Scientist: The target is the nucleoside diphosphate kinase regulator from Microvirga: MRENHDLPTISSTDYARLAGIATSGMRYRRIPSTARLLSGELRRARVVHASELPDDVVSMHSTVEFTDGITDRVRRATLVYPGEEDGGSGRISVLSPLGAALIGMAVGQSMRWHSATHGWRTLRVIRVVSEKERREPS

The starting binder is a nanobody: QVQLAESGGGLVQPGGSLRLSCSASGGFSGFAYVGWYRQAPGKQRELVASILLIIVEKTNYADSVKGRFTISRDNVEKRVYLEMNNLKPEDTAVYYCNAIDADGSYWGQGTQVTVSS

Co-folded model of the target and the binder:
Amino acid sequence: MRENHDLPTISSTDYARLAGIATSGMRYRRIPSTARLLSGELRRARVVHASELPDDVVSMHSTVEFTDGITDRVRRATLVYPGEEDGGSGRISVLSPLGAALIGMAVGQSMRWHSATHGWRTLRVIRVVSEKERREPS
Amino acid sequence: QVQLAESGGGLVQPGGSLRLSCSASGGFSGFAYVGWYRQAPGKQRELVASILLIIVEKTNYADSVKGRFTISRDNVEKRVYLEMNNLKPEDTAVYYCNAIDADGSYWGQGTQVTVSS
Repeated sequence: MRENHDLPTISSTDYARLAGIATSGMRYRRIPSTARLLSGELRRARVVHASELPDDVVSMHSTVEFTDGITDRVRRATLVYPGEEDGGSGRISVLSPLGAALIGMAVGQSMRWHSATHGWRTLRVIRVVSEKERREPS
Repeated sequence: QVQLAESGGGLVQPGGSLRLSCSASGGFSGFAYVGWYRQAPGKQRELVASILLIIVEKTNYADSVKGRFTISRDNVEKRVYLEMNNLKPEDTAVYYCNAIDADGSYWGQGTQVTVSS
């Protein structure tokens, strides 16, 4: 069994759009430090066709339950592209330190991330609900 | 509107070689991913090789073709190639080029490769 526990797994369609975002952010100096973080994740990523992406892997527009290593509380947030955030409803831009760390993580994985206010912390993914699974009736 | 075209397929004997070519209208500027896929009769489509183009140039191969096939990009000719060496009967399939940019995923019509004595 070949396991690559630290590599993000990203769909080819997400990868293409994320690569454009990362290169634009570095080139135009909008958010160059987070664009570098995202670029680093994309550089190391295992890229698969969207139909082959496991359902327990964080993708764009996934809702994720996770711990951020700052408190012991489980957080819930949706991973979104820049500009899709809203204030306080739990949308996290992929162009943030936490969002760049989350993309491509699987349930049960842990990873170091840097909080601006608390320094290095351990992020752990508990549960992933993809965009298409969220269209259940309420 | 992006159009992809594959060429270079054909009939070849076992142990032979072919080079497939994928071209895009307007070239591959702005594309982050190109993949070669194949589908044999009665089987599901499978990835053969892929190349990442924007953040880092990085290739990936199916285990069944490692060491025999090479994917590459030619910026002068604006093509992506699949060089196939030491071909085997199990490589017989229709081969498809897939290219992906920020706006969409595009497929060619396919080119037949037949390896038979």

Numbering sequentially along each chain, where do they meet?

Colleague: At a mostly helical site. In CDR1, binder A32 lies against target Y15 and A16, and Y33 against target S12 and V47. In CDR2, L52 rests on target Y15 and V47, and further residues reach target A19, L42, R43 and A45. CDR3's I100 covers target S12, T13 and A16. All structures and binding outcomes here are computed, not measured.

Scientist: Call the best design so far the template. Does Y33R with I54F help or hurt?

Colleague: It hurts predicted binding badly. Arginine puts a charge where tyrosine meets target S12 and V47, and phenylalanine adds bulk against target A19. No reliable pose emerges, and either mutation could be responsible.

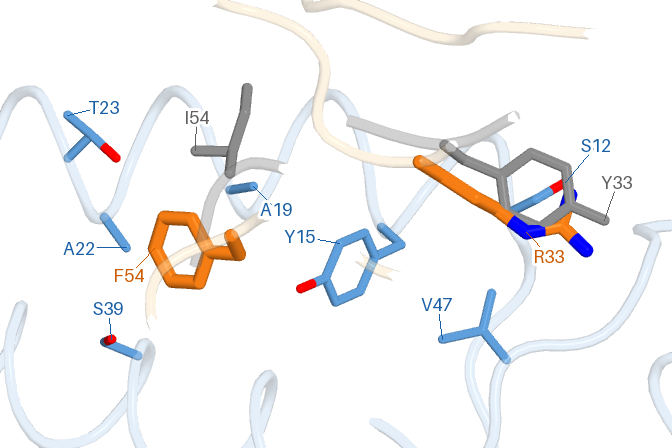
Y33R and I54F near target S12, A19 and V47, with old side chains gray, new ones orange and target residues blue. Here and below, any dashes link polar atoms that lie close in one sampled model; only those that persist from model to model count as bonds in the text.

Scientist: Does the Y33K, I100R variant outperform the template?

Colleague: No, it is predicted to fall far short, with no dependable pose. Both mutations replace packing residues around target S12 with long cations, which are probably costly to bury.

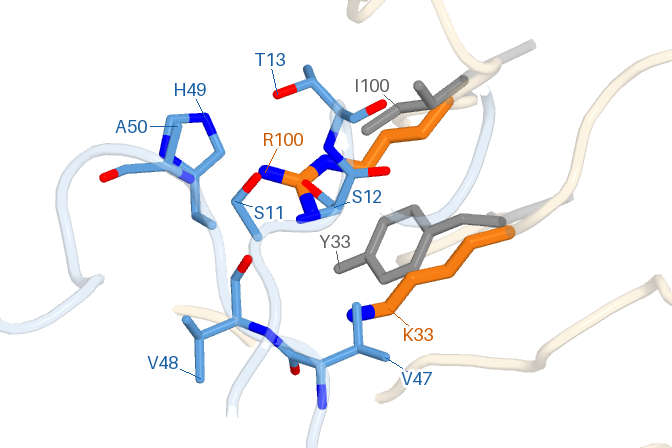
Y33K and I100R overlaid on the earlier pose, near target S12, T13 and V47.

Scientist: How would A32D with S105P change the interaction?

Colleague: It would weaken it sharply, by prediction, leaving the placement uncertain. Aspartate may resist burial where alanine fits against target Y15 and A16. Binder S105 only grazes target T13, but proline could distort CDR3.

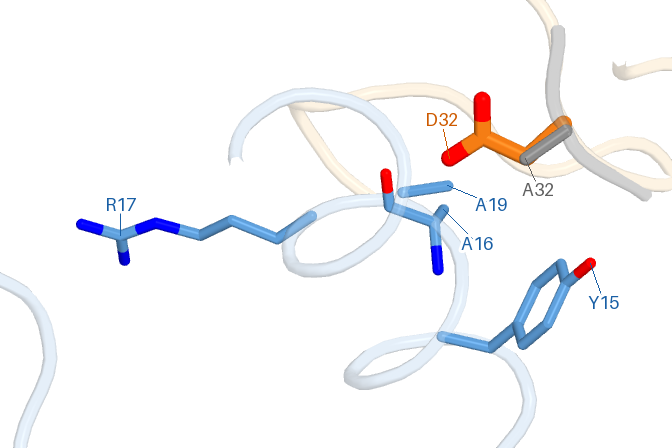
A32D overlaid on the earlier pose, near target Y15 and A16.

Scientist: Imagine the template with only A32F and A102V. How would its affinity compare?

Colleague: Much lower predicted affinity, without a convincing pose. Phenylalanine may be too large for the space beside target Y15 and A16. Valine also enlarges binder A102, which brushes target A16 and R17.

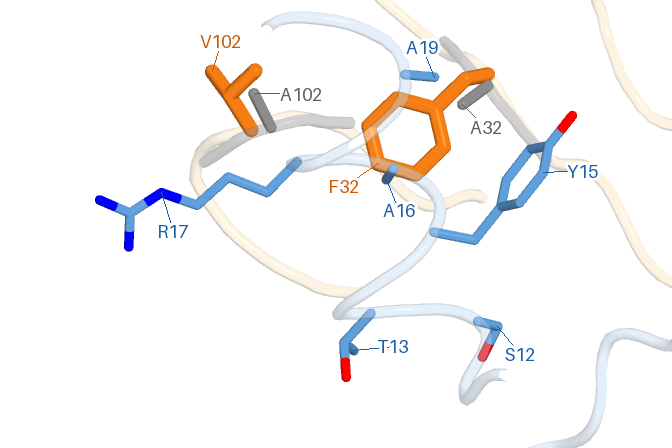
A32F and A102V overlaid on the earlier pose, near target Y15, A16 and R17.

Scientist: Does L52E with S105R help or hurt?

Colleague: It hurts greatly in the prediction, and no clear pose remains. Leucine suits the nonpolar surfaces of target Y15 and V47, where glutamate would probably be poorly solvated. The arginine near target T13 may contribute too.

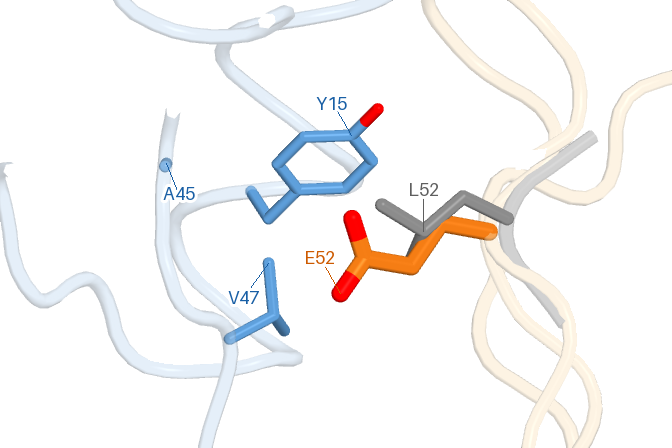
L52E overlaid on the earlier pose, near target Y15 and V47.

Scientist: Does Y33L with K58F beat the template?

Colleague: No, its computed binding is far worse and its pose unresolved. It gives up both the ring against target S12 and V47 and the lysine's hydrogen bond to the target A45 backbone, which phenylalanine's side chain cannot make.

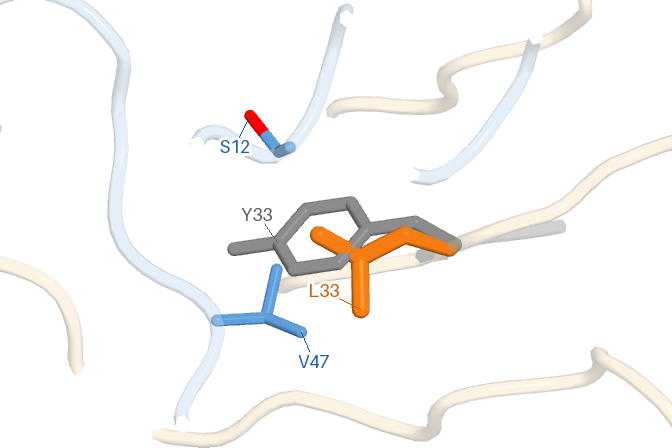
Y33L overlaid on the earlier pose, near target S12 and V47.

Scientist: How would K58R alone change the interaction?

Colleague: It is predicted to strengthen it. This CDR2 lysine hydrogen-bonds to the backbone of target A45, whereas arginine reaches the backbones of both R43 and A45. Its guanidinium group spreads several donors across a plane, which plausibly suits neighboring carbonyls. K58R enters the template.

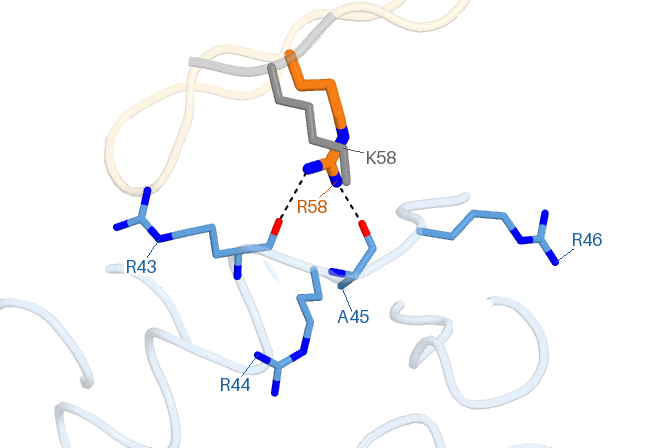
K58R beside target R43, R44, A45 and R46.

Scientist: Imagine adding Y33R and L52N. How would affinity compare?

Colleague: Expected affinity is much lower, with no trustworthy pose. Binder Y33 and L52 both rest on target V47, so charged and polar replacements probably strip away its hydrophobic cover.

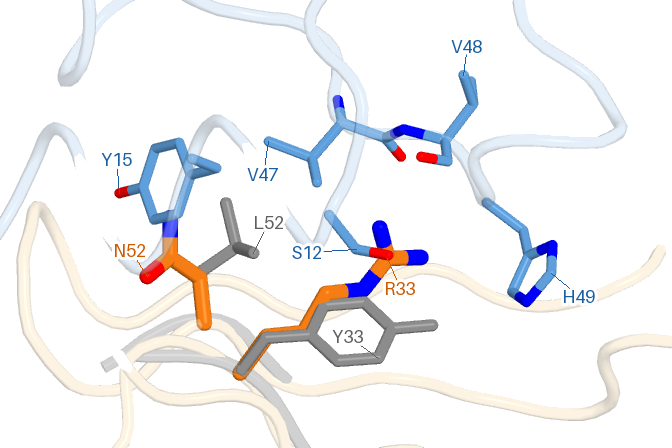
Y33R and L52N overlaid on the earlier pose, near target S12, Y15 and V47.

Scientist: Does I55P help or hurt?

Colleague: It hurts modelled binding severely, leaving no settled pose. In the template, this CDR2 isoleucine nestles against target A19, L42 and R43 and makes a backbone hydrogen bond to R43. Proline has less reach, lacks an amide hydrogen and constrains the loop, any of which could matter.

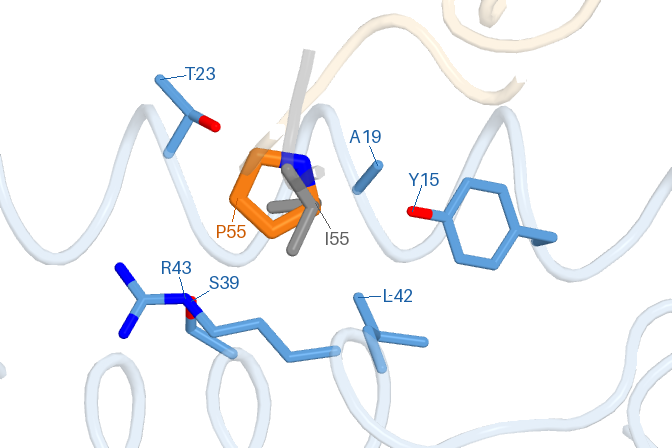
I55P among target A19, S39, L42 and R43.

Scientist: Does the V56K, A102V variant outperform the template?

Colleague: No, it is predicted to do far worse and cannot be placed reliably. Binder V56 leans on target R43, which might repel a lysine. The extra bulk of A102V near target A16 and R17 is another possible cause.

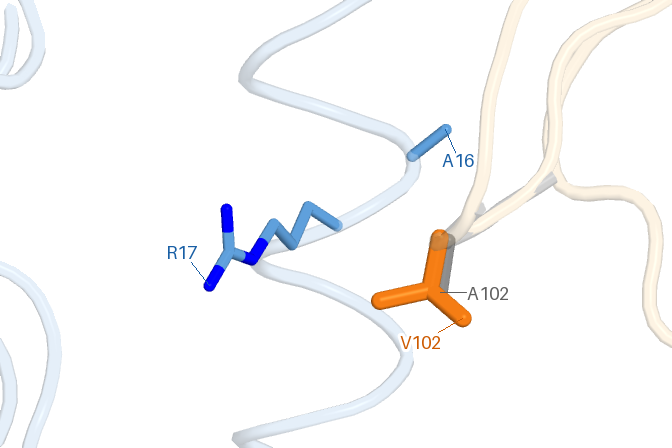
A102V overlaid on the earlier pose, near target A16 and R17.

Scientist: How would Y33N with I100S change the interaction?

Colleague: It would greatly weaken the computed interaction, and the pose becomes uncertain. Two smaller, polar side chains probably leave gaps over target S12, A16 and V47.

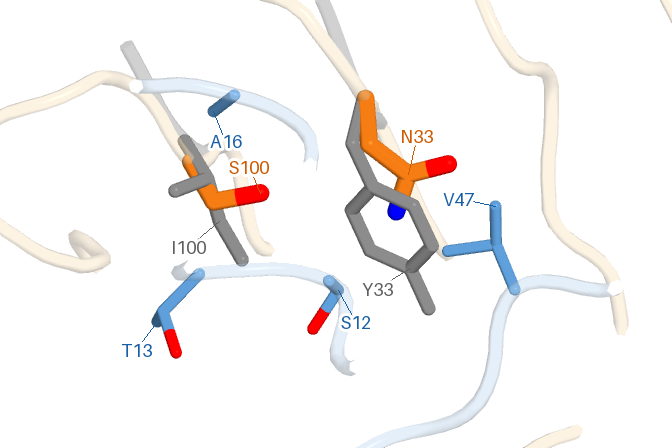
Y33N and I100S overlaid on the earlier pose, near target S12, A16 and V47.

Scientist: Suppose only Y33L and S105L differ. How would affinity compare?

Colleague: Lower, by prediction. Leucine only skims target S12 and V47, where tyrosine sits snugly. Binder position 105 makes no lasting contact either way, so the missing ring is the likelier cause, though this step doesn't isolate it.

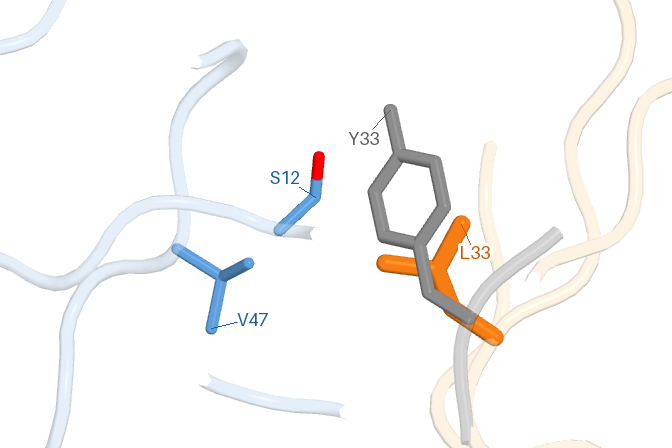
Y33L beside target S12 and V47.

Scientist: Does D101G with S105K help or hurt?

Colleague: It hurts predicted binding. Binder position 101 grazes target A16 before and after, and the lysine gains only a faint touch on target T13. These contacts don't explain the loss, though glycine might loosen CDR3.

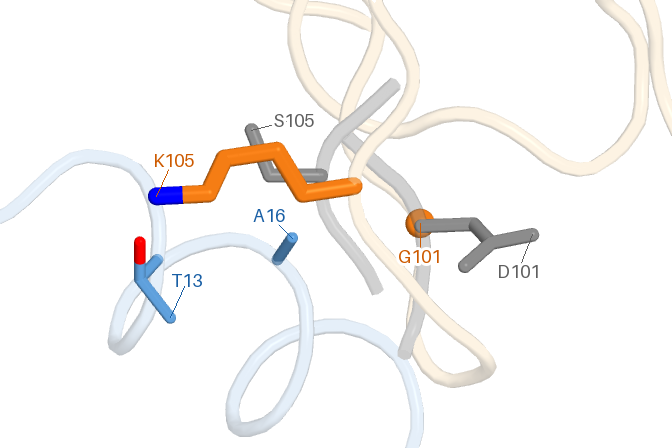
D101G and S105K near target T13 and A16.

Scientist: Does L52W with I100S outperform the template?

Colleague: No, its predicted binding is far worse, with no credible pose. Tryptophan may crowd target Y15 and V47 where leucine fits, while serine probably gives up isoleucine's packing against target S12 and A16.

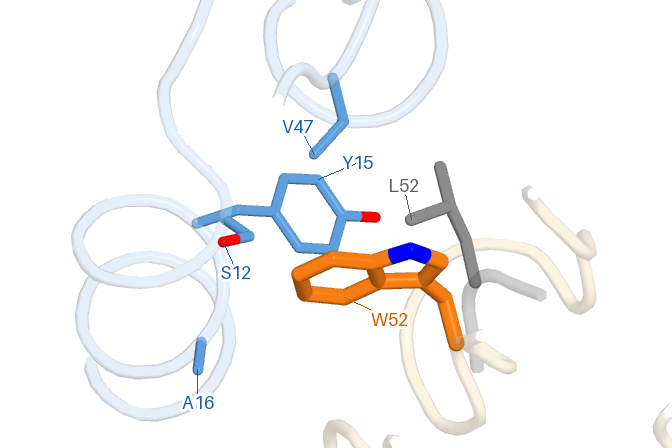
L52W near target Y15 and V47.

Scientist: How would V56T with I100V change the interaction?

Colleague: It is predicted to strengthen it. Threonine keeps valine's branched shape against target R43 while adding a hydroxyl. Binder V100 meets target S12 and T13, where the template's isoleucine meets S12 and A16. These small shifts don't clearly explain the gain, and neither mutation can take sole credit. Both join K58R in the template.

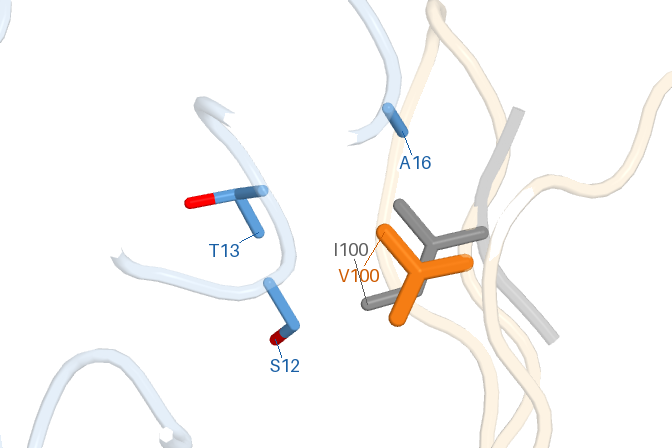
I100V near target S12, T13 and A16.

Scientist: Now imagine adding I54M and D101S. How would affinity compare?

Colleague: Higher predicted affinity. Methionine retains the contact with target A19 and gains a backbone hydrogen bond to target Y15, perhaps because its flexibility lets the loop settle. Serine, like aspartate, only brushes target A16. The effects can't be separated, and both mutations are kept.

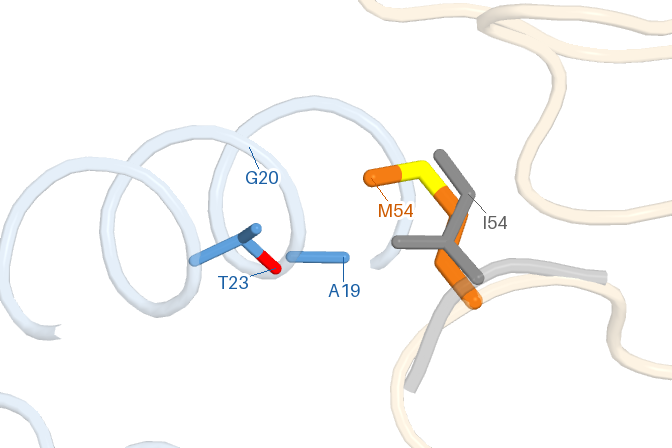
I54M near target A19, G20 and T23.

Scientist: Does Y33H with I55F help or hurt?

Colleague: It hurts computed binding greatly. Histidine still meets target S12 and V47, and phenylalanine extends to target Y15 and S39. But the backbone hydrogen bonds from binder position 55 to target R43 and from binder M54 to target Y15 disappear, as does binder T56's contact with target R43, suggesting that the bulky phenylalanine displaces CDR2.

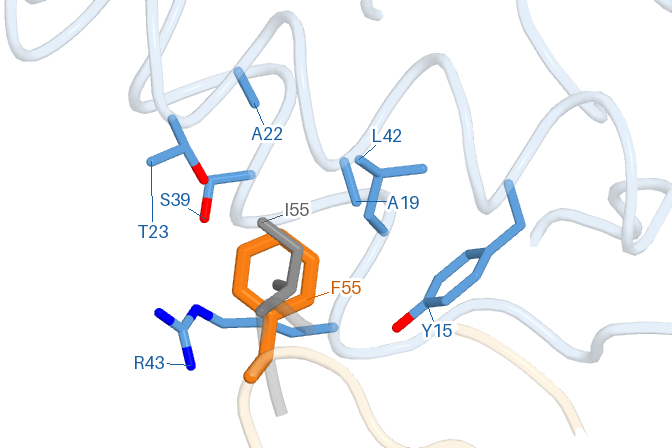
I55F among target Y15, A19, S39, L42 and R43.

Scientist: Does V100Y outperform the template?

Colleague: No, it is predicted to do much worse, without a reliable pose. Valine sits against target S12, where tyrosine probably lacks room.

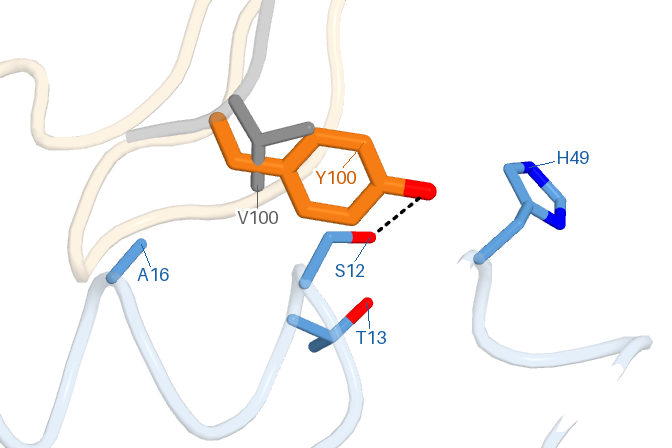
V100Y near target S12, T13, A16 and H49.

Scientist: Which design is best overall?

Colleague: The one with I54M, V56T, K58R, I100V and D101S, predicted to bind far better than the start: QVQLAESGGGLVQPGGSLRLSCSASGGFSGFAYVGWYRQAPGKQRELVASILLMITERTNYADSVKGRFTISRDNVEKRVYLEMNNLKPEDTAVYYCNAVSADGSYWGQGTQVTVSS

Its confidently modelled interface also sets binder Y37 against target H49, and binder A102 against target R17.

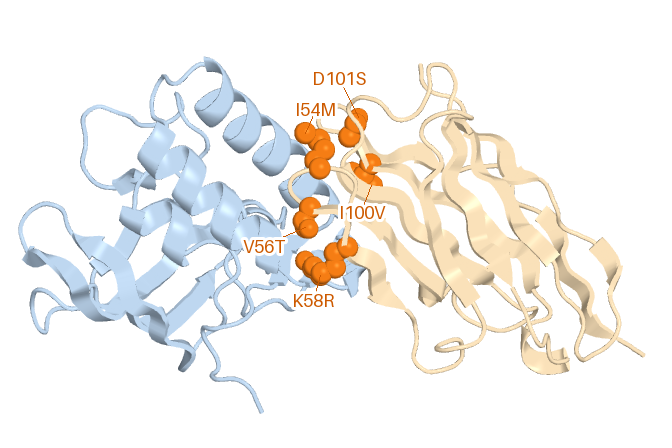
The final complex, target pale blue and binder pale orange, with mutated side chains as orange spheres.

Scientist: What does this target want from a binder?

Colleague: The predictions favor close, uncharged packing: small A32, aromatic Y33 and aliphatic L52 around target Y15 and V47, with compact valine at binder position 100. In CDR2 they favor flexible M54, branched I55 and T56, and R58 donating hydrogen bonds to the target backbone. They disfavor proline at binder position 55 and tyrosine at 100. Paired mutations also suggest avoiding charge at binder positions 32, 33 and 52, added bulk at 32 and 52, and loss of the ring at 33.